# Nanobody design against an immunoglobulin I-set domain protein from Metastrongylidae

Target sequence: MDLVVITSPSIQPEKLNITAELRKTVVLPCDAIGIPEPVISWVKAPSNRIEPNEKYQFIGTSLAVRNVLPTDTGFYHCIAKSEAGQAIGYRHLLVDSEFEDADPSYIYTTR

Starting nanobody sequence: EVQLVESGGGVVQPGGSLRLSCVASRITFNPYIMAWYRQTPGNQRDWLATIYRGLPPFYADSVKGRFTVSRDNAKNTVYLQMNSLRPEDTALYYCRDVIDDYWGQGTLVTVSS

This is the structural model for those sequences.
């Protein structure tokens, strides 16, 4: 008799800060493990579900953000979901901008 | 499969308060990201607030300081506390499971004297 083992999804690392050069493509990794294998979704905070298009490409579980601009700075969350549960990975993208800073109101940790 | 049901809408005077509830009726898991929207006739739905598990909530500028979103994970319920209501807050209010893109049927809020 075979035992069915399920384990809640887990994303490593849970939090990751990424800097990107203007007009380049940057890849936000989301390494999720779990049994059964989780499905990954991406959200740009606060609630913009990301769909594949000219700007966003999914590469496996990772998100590629193409032709990055200062307005792409922000929090991108990957959500791993299976019948065993859910997990979230936090990705803070900072696009190098000579004259614009990220809005700190979206920082997911407070000091 | 998730079904979302909003409640708590009604008629209230300007300056009044209401508390909306959004209950998920058949969930194996607590949704990670829930959001509130509102809609007036002939317009697109406007985002109001988003709440994650384990993060502070996000608010649209139009409601910041007046509206508070919260959640009770044990009850699979998300709340929207609306204070200092104005006639322009009159709308149909929806909750949304952002990841699975489920929407409730809406609850009507009318703010009039």
């Amino acid at each position: 008799m075979d035992l069915v083992v399920i384990t809640s999804p887990s994303i490593q690392p849970e939090k990751l800060n990424i800097t990107a050069e203007l007009r380049k493509t940057v890849v936000l990794p989301c390494d999720a493990i779990g049994i059964p294998e989780p499905v990954i979704s991406w959200v740009k905070a606060p609630s913009n579900r990301i769909e594949p298009n000219e700007k966003y490409q999914f590469i496996g579980t990772s998100l590629a953000v193409r032709n990055v601009l200062p307005t792409d700075t922000g929090f991108y969350h990957c959500i791993a979901k299976s019948e065993a549960g859910q997990a979230i990975g936090y990705r803070h993208l900072l696009v190098d901008s000579e004259f614009e800073d990220a809005d700190p109101s979206y920082i997911y940790t407070t000091r | 499969e998730v079904q979302l049901v909003e409640s708590g809408g009604g008629v209230v005077q300007p300056g009044g308060s209401l508390r909306l509830s959004c209950v998920a009726s058949r969930i194996t898991f607590n949704p990670y990201i829930m959001a509130w929207y509102r809609q007036t006739p002939g317009n697109q739905r406007d985002w109001l607030a988003t709440i994650y598990r384990g993060l502070p909530p996000f608010y649209a500028d139009s409601v910041k300081g007046r509206f508070t979103v919260s959640r009770d994970n044990a009850k699979n319920t998300v709340y929207l506390q609306m204070n200092s209501l104005r006639p322009e807050d009159t709308a149909l209010y929806y909750c949304r499971d952002v990841i699975d893109d489920y929407w409730g049927q809406g609850t009507l809020v009318t703010v009039s004297s």

The site on this I-set domain combined a strand surface with adjoining loops. The target's strands presented hydrophobic Val43, Ile79, Ile88 and Tyr90 among polar Ser41, His77, Lys81 and Gln86. One loop supplied Ala45, Pro46, Ser47 and Arg49, and another Glu83 and Ala84. The starting binder, a 113-residue nanobody, engaged the site through all three CDRs and part of its framework.

All structures and binding effects described here were predicted by computation, not measured. Numbering is sequential along each chain and follows no antibody scheme. Every substitution was made in the binder, on the running best of the time.

## Ile33Phe

With Ile33Phe, predicted binding suffered greatly. In CDR1, the binder's Ile33 had rested against target Val43 and Ile79, an aliphatic side chain on an aliphatic patch. The variant could not be placed reliably on the target, so its contacts were unknown. A rigid phenyl ring may have been too bulky for that space. The starting design remained the running best.

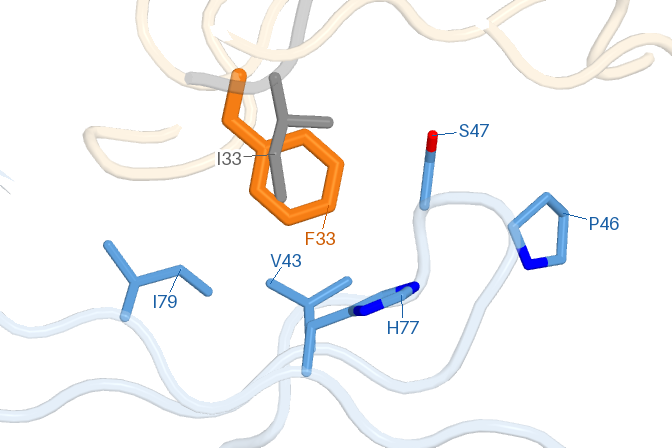
Ile33Phe, with the old side chain in gray, the new one in orange, and target residues including Val43, His77 and Ile79 in blue. The close-ups each come from a single predicted structure, whose polar contacts are dashed; only those that persist from model to model count as bonds in the text.

## Leu55Tyr

With Leu55Tyr in place, the binder was predicted to bind the target worse. Its Leu55, in CDR2, had lain against target Tyr90, and no dependable model of the complex emerged after the change. Tyrosines can stack, but the larger, more polar side chain perhaps fitted here less easily than leucine, which was retained.

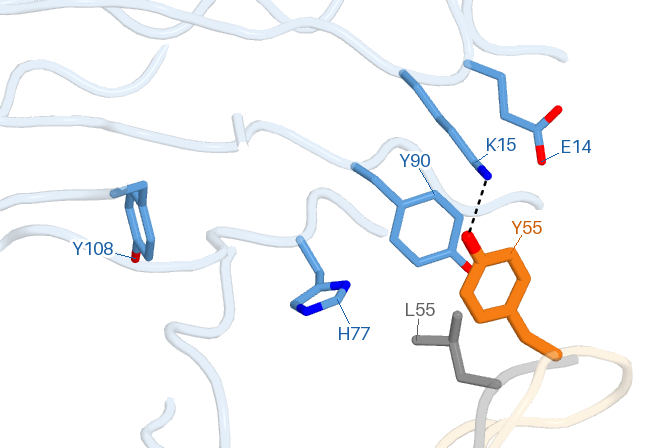
Leu55Tyr, shown with target Glu14, Lys15, His77, Tyr90 and Tyr108.

## Tyr32Ser/Tyr52Phe

Tyr32Ser/Tyr52Phe was flagged for a large predicted loss of affinity. Binder Tyr32 had covered target Gln86 and Ile88. Binder Tyr52 had hydrogen-bonded to target His77 and the Pro46 backbone while leaning on His77 and Ile88. The variant's binding mode was uncertain. It removed a ring from one position and a hydroxyl from the other, so neither substitution could be blamed alone, and neither was kept.

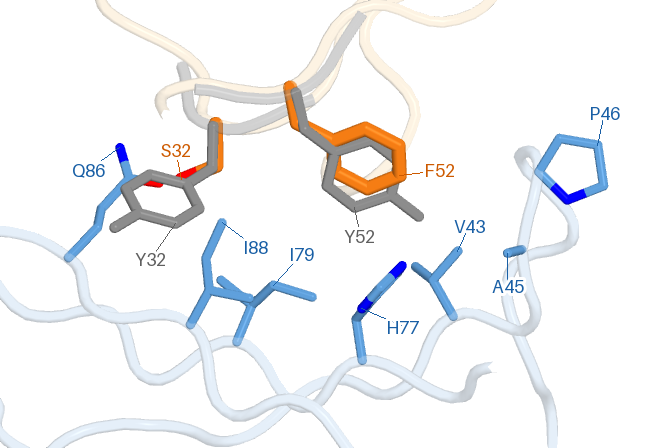
Tyr32Ser/Tyr52Phe, with target residues including Pro46, His77, Gln86 and Ile88.

## Asp101Phe

Relative to the running best, Asp101Phe was predicted to strongly disfavor complex formation. The binder's Asp101, in CDR3, had sat against target Arg49 and formed a salt bridge with it. The variant gave no trustworthy pose, but a large nonpolar ring was plausibly a poor replacement for a small carboxylate beside that positive charge. Aspartate stayed.

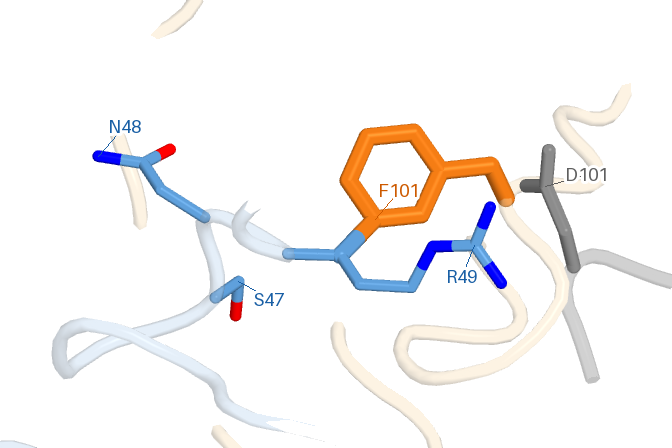
Asp101Phe, shown with target Ser47, Asn48 and Arg49.

## Phe58Asn

Given Phe58Asn, the variant was expected to fall short of the running best in binding. The binder's Phe58 had contacted target Pro46 and Tyr106, both natural partners for an aromatic face. Where asparagine would sit was unresolved, though its small amide probably could not replace that nonpolar surface. The substitution was dropped.

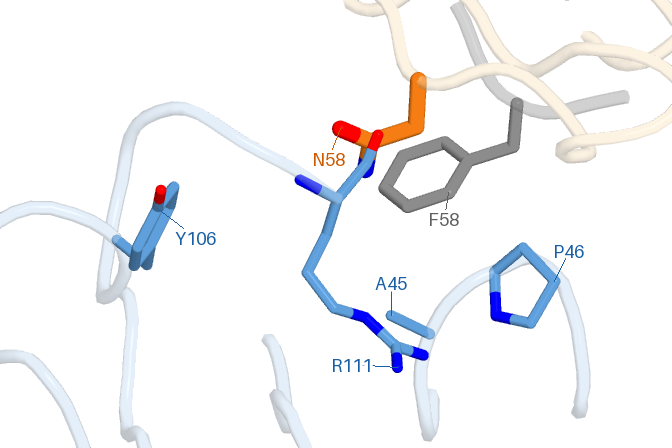
Phe58Asn, shown with target Ala45, Pro46, Tyr106 and Arg111.

## Asn30Ser/Tyr32Ile

As I read the prediction, Asn30Ser/Tyr32Ile was a large gain for binding. Binder Ser30 kept the backbone hydrogen bond that asparagine had made to target Gln86. Binder Ile32 also stayed on Gln86, but met target Ile79 where tyrosine had met Ile88. Elsewhere in the binder, Phe29 came to rest on target Gln86, Thr50 gained a hydrogen bond to target Ser47, and Ile99 gained a backbone hydrogen bond to target Arg49.

The smaller CDR1 side chains may have let the whole binder seat more closely, although their separate contributions were unknown. This variant became the running best.

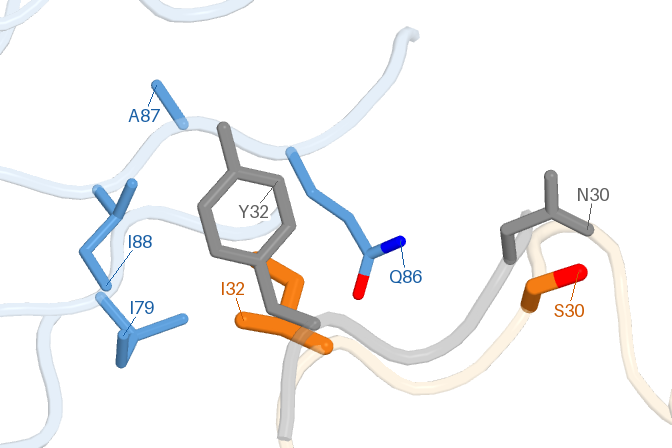
Asn30Ser/Tyr32Ile, shown with target Ile79, Gln86, Ala87 and Ile88.

## Tyr52Phe

With Tyr52Phe alone, modelled binding suffered severely. The binder's ring still lay against target His77 and Ile88, but the hydrogen bonds to His77 and the Pro46 backbone disappeared with the hydroxyl. A likely cost was that the ring shielded those polar groups from water while offering them no partner. Tyrosine was retained.

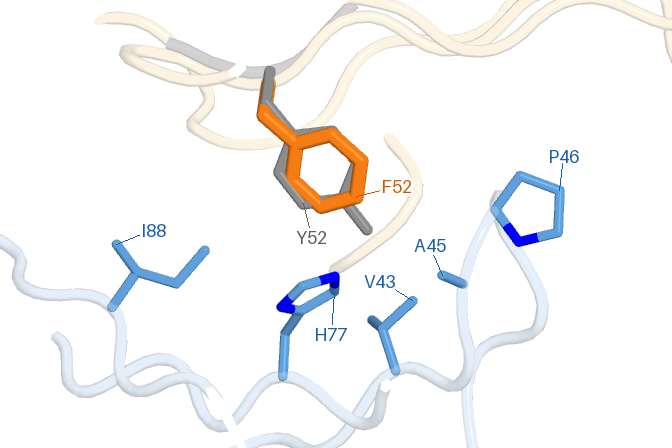
Tyr52Phe, shown with target Val43, Ala45, Pro46, His77 and Ile88.

## Asp101Ser

With Asp101Ser in place, the binder was expected to hold the target less well. In the running best, binder Asp101 lay against target Arg49, although the earlier salt bridge was no longer evident. Serine only grazed that arginine. Its shorter reach and lack of negative charge could both have mattered, and it was not adopted.

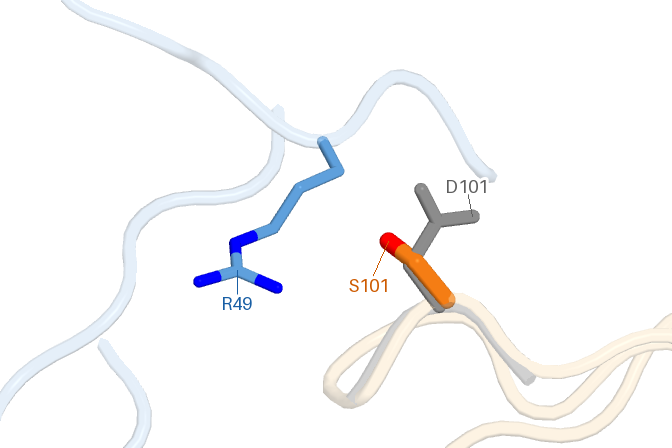
Asp101Ser, shown with target Arg49.

## Arg53Met

Arg53Met was flagged as a predicted affinity gain. Both the old and the new side chain at this CDR2 position only brushed target Gln86, so the contacts did not explain the result. Removing a charge from the rim of the interface may have made it cheaper to shed water on binding. Met53 was carried forward.

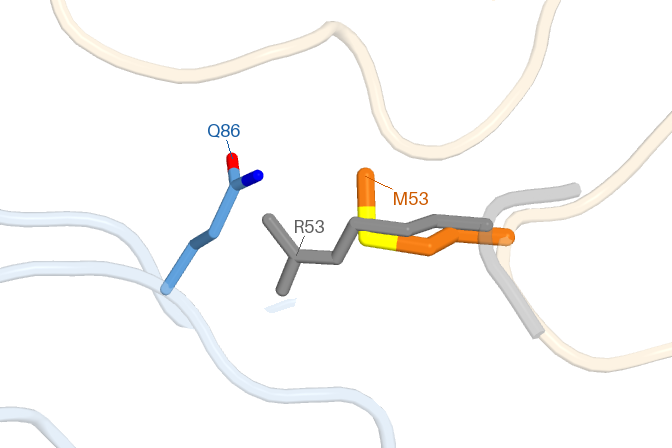
Arg53Met, shown with target Gln86.

## Ile99Val

Relative to the running best, Ile99Val seemed in the models to favor complex formation. Valine preserved this CDR3 residue's backbone hydrogen bond to target Arg49 and its contact with target Ile79, while giving up the contact with target Ser41. Isoleucine's extra carbon may have crowded that small polar residue. Val99 joined the running best.

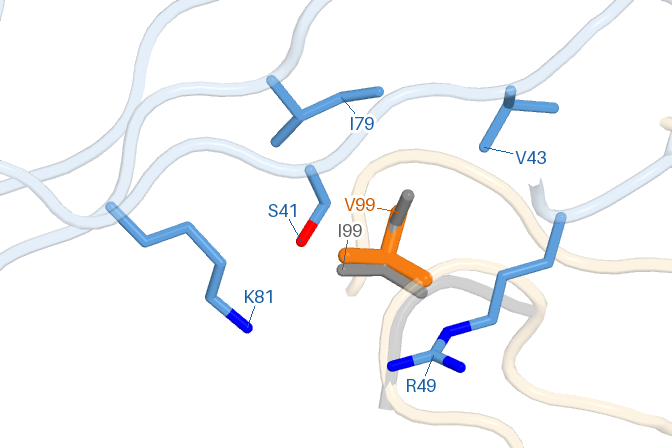
Ile99Val, shown with target Ser41, Val43, Arg49, Ile79 and Lys81.

## Ser30Asp

Given Ser30Asp, the variant was expected to bind far more weakly than the running best. The backbone hydrogen bond to target Gln86 survived. However, the neighboring binder residue Phe29, which by now extended over target Glu83, Ala84 and Gly85, lost its hold on that stretch. The new carboxylate may have been repelled by Glu83 or have altered the shape of CDR1. Serine was kept.

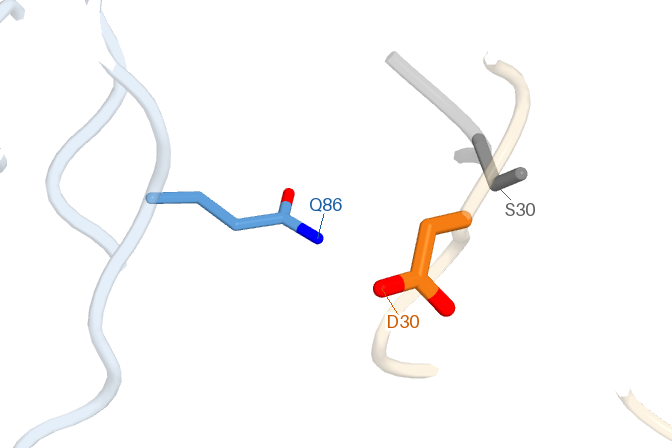
Ser30Asp, shown with target Gln86.

## Phe29Tyr/Tyr52Phe

By my reading, Phe29Tyr/Tyr52Phe was a large loss for predicted binding. Binder Phe29 had spanned target Glu83 through Gln86. Tyr29 rested on Ala84 and Gly85 and added hydrogen bonds to the target backbone at Glu83 and Gly85. Binder Phe52 lost the tyrosine's hydrogen bonds and its contact with target Ile88, touching only His77.

Tyr52Phe had been very costly alone and could have accounted for this outcome, which left the value of Tyr29 open. Neither substitution went forward.

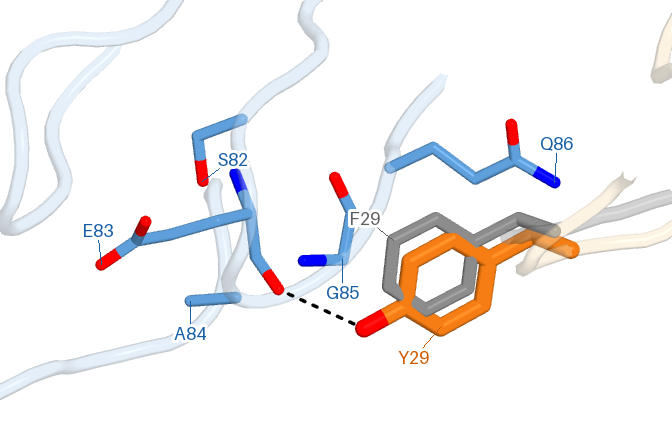
Phe29Tyr, shown with target Ser82, Glu83, Ala84, Gly85 and Gln86.

## Arg96Val

In the case of Arg96Val, computed binding suffered. The binder's Arg96, in CDR3, had hydrogen-bonded to the backbone of target Ser47, whereas valine made no lasting contact. A salt bridge between binder Asp101 and target Arg49 reappeared without making up the difference. Reaching that backbone presumably took a long hydrogen-bond donor, and arginine stayed.

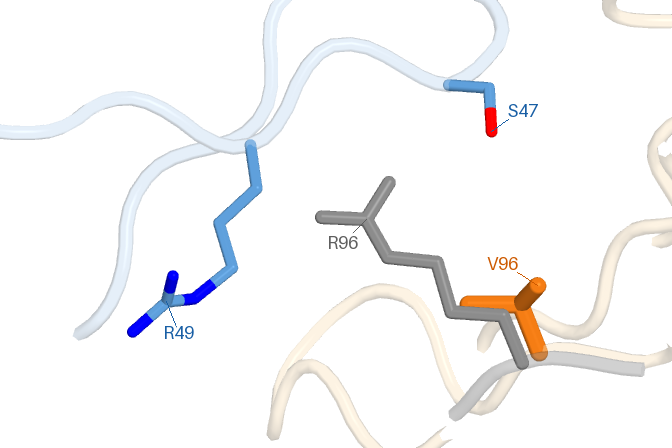
Arg96Val, shown with target Ser47 and Arg49.

## Phe29Leu/Val99Ala

With Phe29Leu/Val99Ala in place, the binder was predicted to bind much worse. Its Leu29 reached target Gly85 and Gln86 but no longer Glu83 or Ala84. Its Ala99 kept both the backbone hydrogen bond to target Arg49 and the contact with target Ile79. The visible loss was at position 29, but both substitutions removed nonpolar surface and either could have contributed. The running best was unchanged.

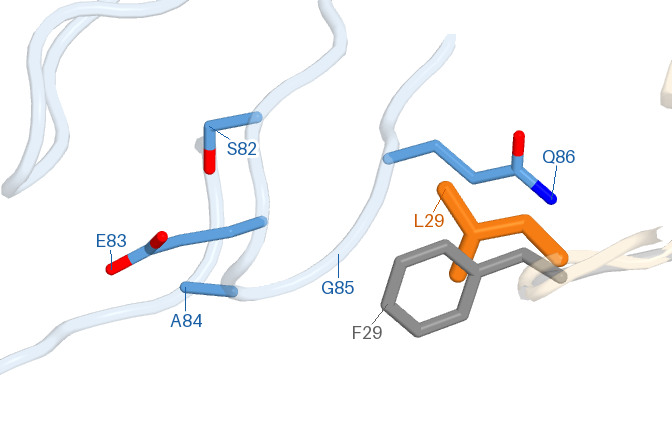
Phe29Leu, shown with the target stretch from Ser82 to Gln86.

## Tyr52Phe/Met53Tyr

Tyr52Phe/Met53Tyr drew a flag for a steep fall in predicted affinity. Binder Phe52 again lay on target His77 and Ile88 without hydrogen bonds. Binder Met53 had skimmed target Gln86 and Tyr90, and Tyr53 found no stable partner. A new hydrogen bond from binder Thr50 to the backbone of target Pro46 did not compensate. Any effect of Tyr53 could not be separated from that of Phe52, and both were discarded.

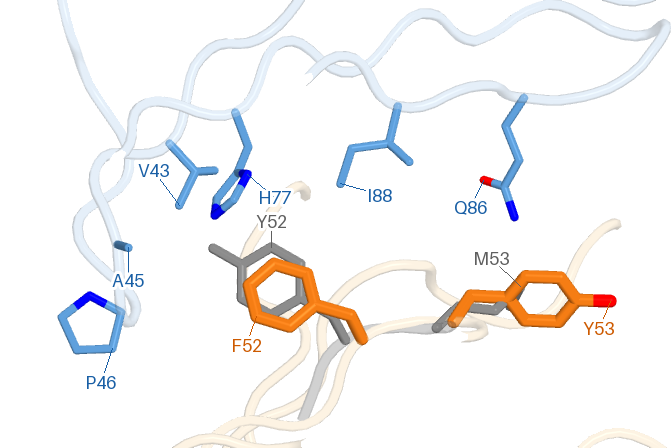
Tyr52Phe/Met53Tyr, with target residues including Pro46, His77, Gln86 and Ile88.

## Ser30Ala/Val99Ile

Compared with the running best, Ser30Ala/Val99Ile was computed to disfavor complex formation. Binder Ala30 maintained the backbone hydrogen bond to target Gln86. Binder Ile99 kept valine's contacts with target Arg49 and Ile79 and touched Ser41 again. Reversing the earlier gain at position 99 may have been enough to explain the decline, so the role of the Ser30 hydroxyl remained unsettled. Neither change was kept.

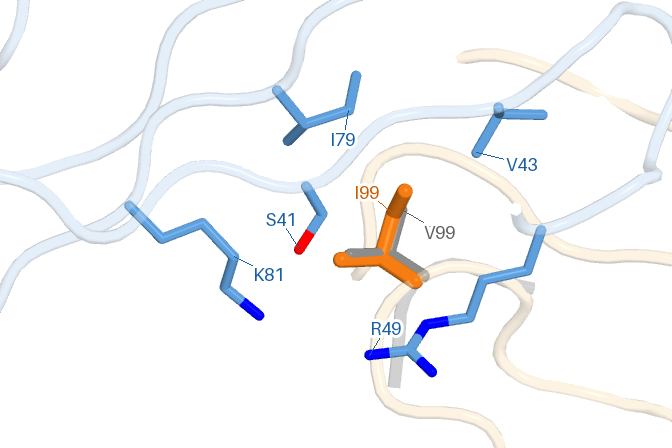
Val99Ile, shown with target Ser41, Val43, Arg49, Ile79 and Lys81.

## Tyr52Ala

Given Tyr52Ala, the variant was expected to roughly equal the running best in binding. Alanine sustained none of the tyrosine's contacts with target Pro46, His77 and Ile88. Instead, binder Ile33 picked up target His77, and binder Met53 formed a backbone hydrogen bond to target Tyr90.

The tyrosine's hydrogen bonds were therefore dispensable in the models. Removing the whole ring perhaps let neighbors adjust and water reach the target's polar groups, whereas phenylalanine filled the space and left them unsatisfied. With no clear gain, the running best kept Tyr52.

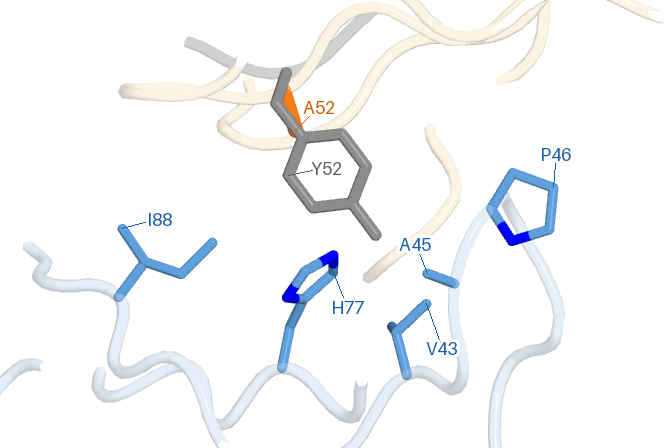
Tyr52Ala, shown with target Val43, Ala45, Pro46, His77 and Ile88.

## Phe29Ser/Tyr52Phe

As I saw it, Phe29Ser/Tyr52Phe was a heavy loss for modelled binding. Binder Phe29 had covered target Glu83 through Gln86, and binder Tyr52 had bonded to target Pro46 and His77. No reliable complex was obtained for the variant. Losing the CDR1 ring may have added to the penalty already seen for Phe52, but Ser29 was never tested alone. The pair was rejected.

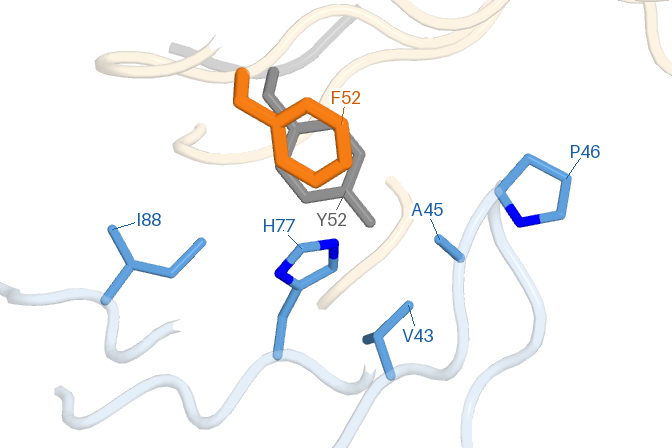
Tyr52Phe, with target residues including Pro46, His77 and Ile88.

## The final design: Asn30Ser/Tyr32Ile/Arg53Met/Ile99Val

The best design overall carried Asn30Ser/Tyr32Ile/Arg53Met/Ile99Val. It was predicted to bind far better than the starting nanobody, and its interface was modelled with confidence.

Final sequence: EVQLVESGGGVVQPGGSLRLSCVASRITFSPIIMAWYRQTPGNQRDWLATIYMGLPPFYADSVKGRFTVSRDNAKNTVYLQMNSLRPEDTALYYCRDVVDDYWGQGTLVTVSS

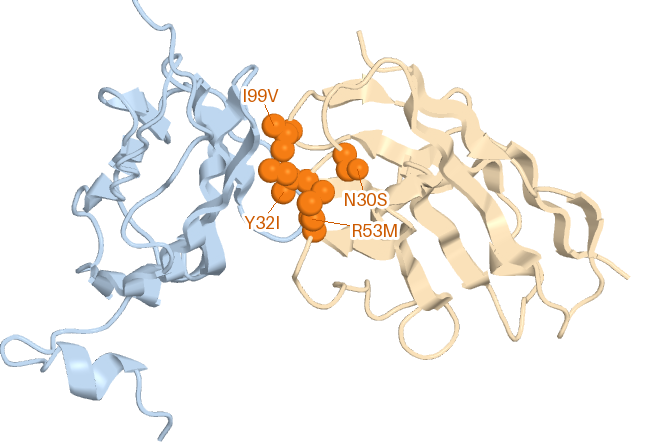
The whole final complex, with the target in pale blue, the binder in pale orange and the side chains that differ from the start as orange spheres.

## What this target wants from a binder

In CDR1, the predictions favored aliphatic side chains over the target's Val43 and Ile79 patch, supplied by binder Ile32 and Ile33. Ile32 arrived together with a small, neutral Ser30 in the only large single-step gain. Binder Phe29 provided a broad aromatic surface across target Glu83 through Gln86, although it was never varied alone.

In CDR2, they favored hydrophobic Leu55 against target Tyr90, aromatic Phe58 against target Pro46, and methionine over arginine at binder position 53. Position 52 accepted either a tyrosine bonded to target His77 and the Pro46 backbone or an alanine that vacated the space.

In CDR3, they favored a long donor, Arg96, for the backbone of target Ser47, compact Val99 on target Ile79, and acidic Asp101 beside target Arg49. Binder Asp100 formed a salt bridge with target Lys81, and binder Trp47, Thr50 and Val98 lined the target's Pro46 and Ser47 loop, but these positions went untested.

The predictions argued most strongly against phenylalanine at binder positions 33, 52 and 101 and aspartate at position 30. They also disfavored tyrosine at 55, asparagine at 58, valine at 96 and serine at 101.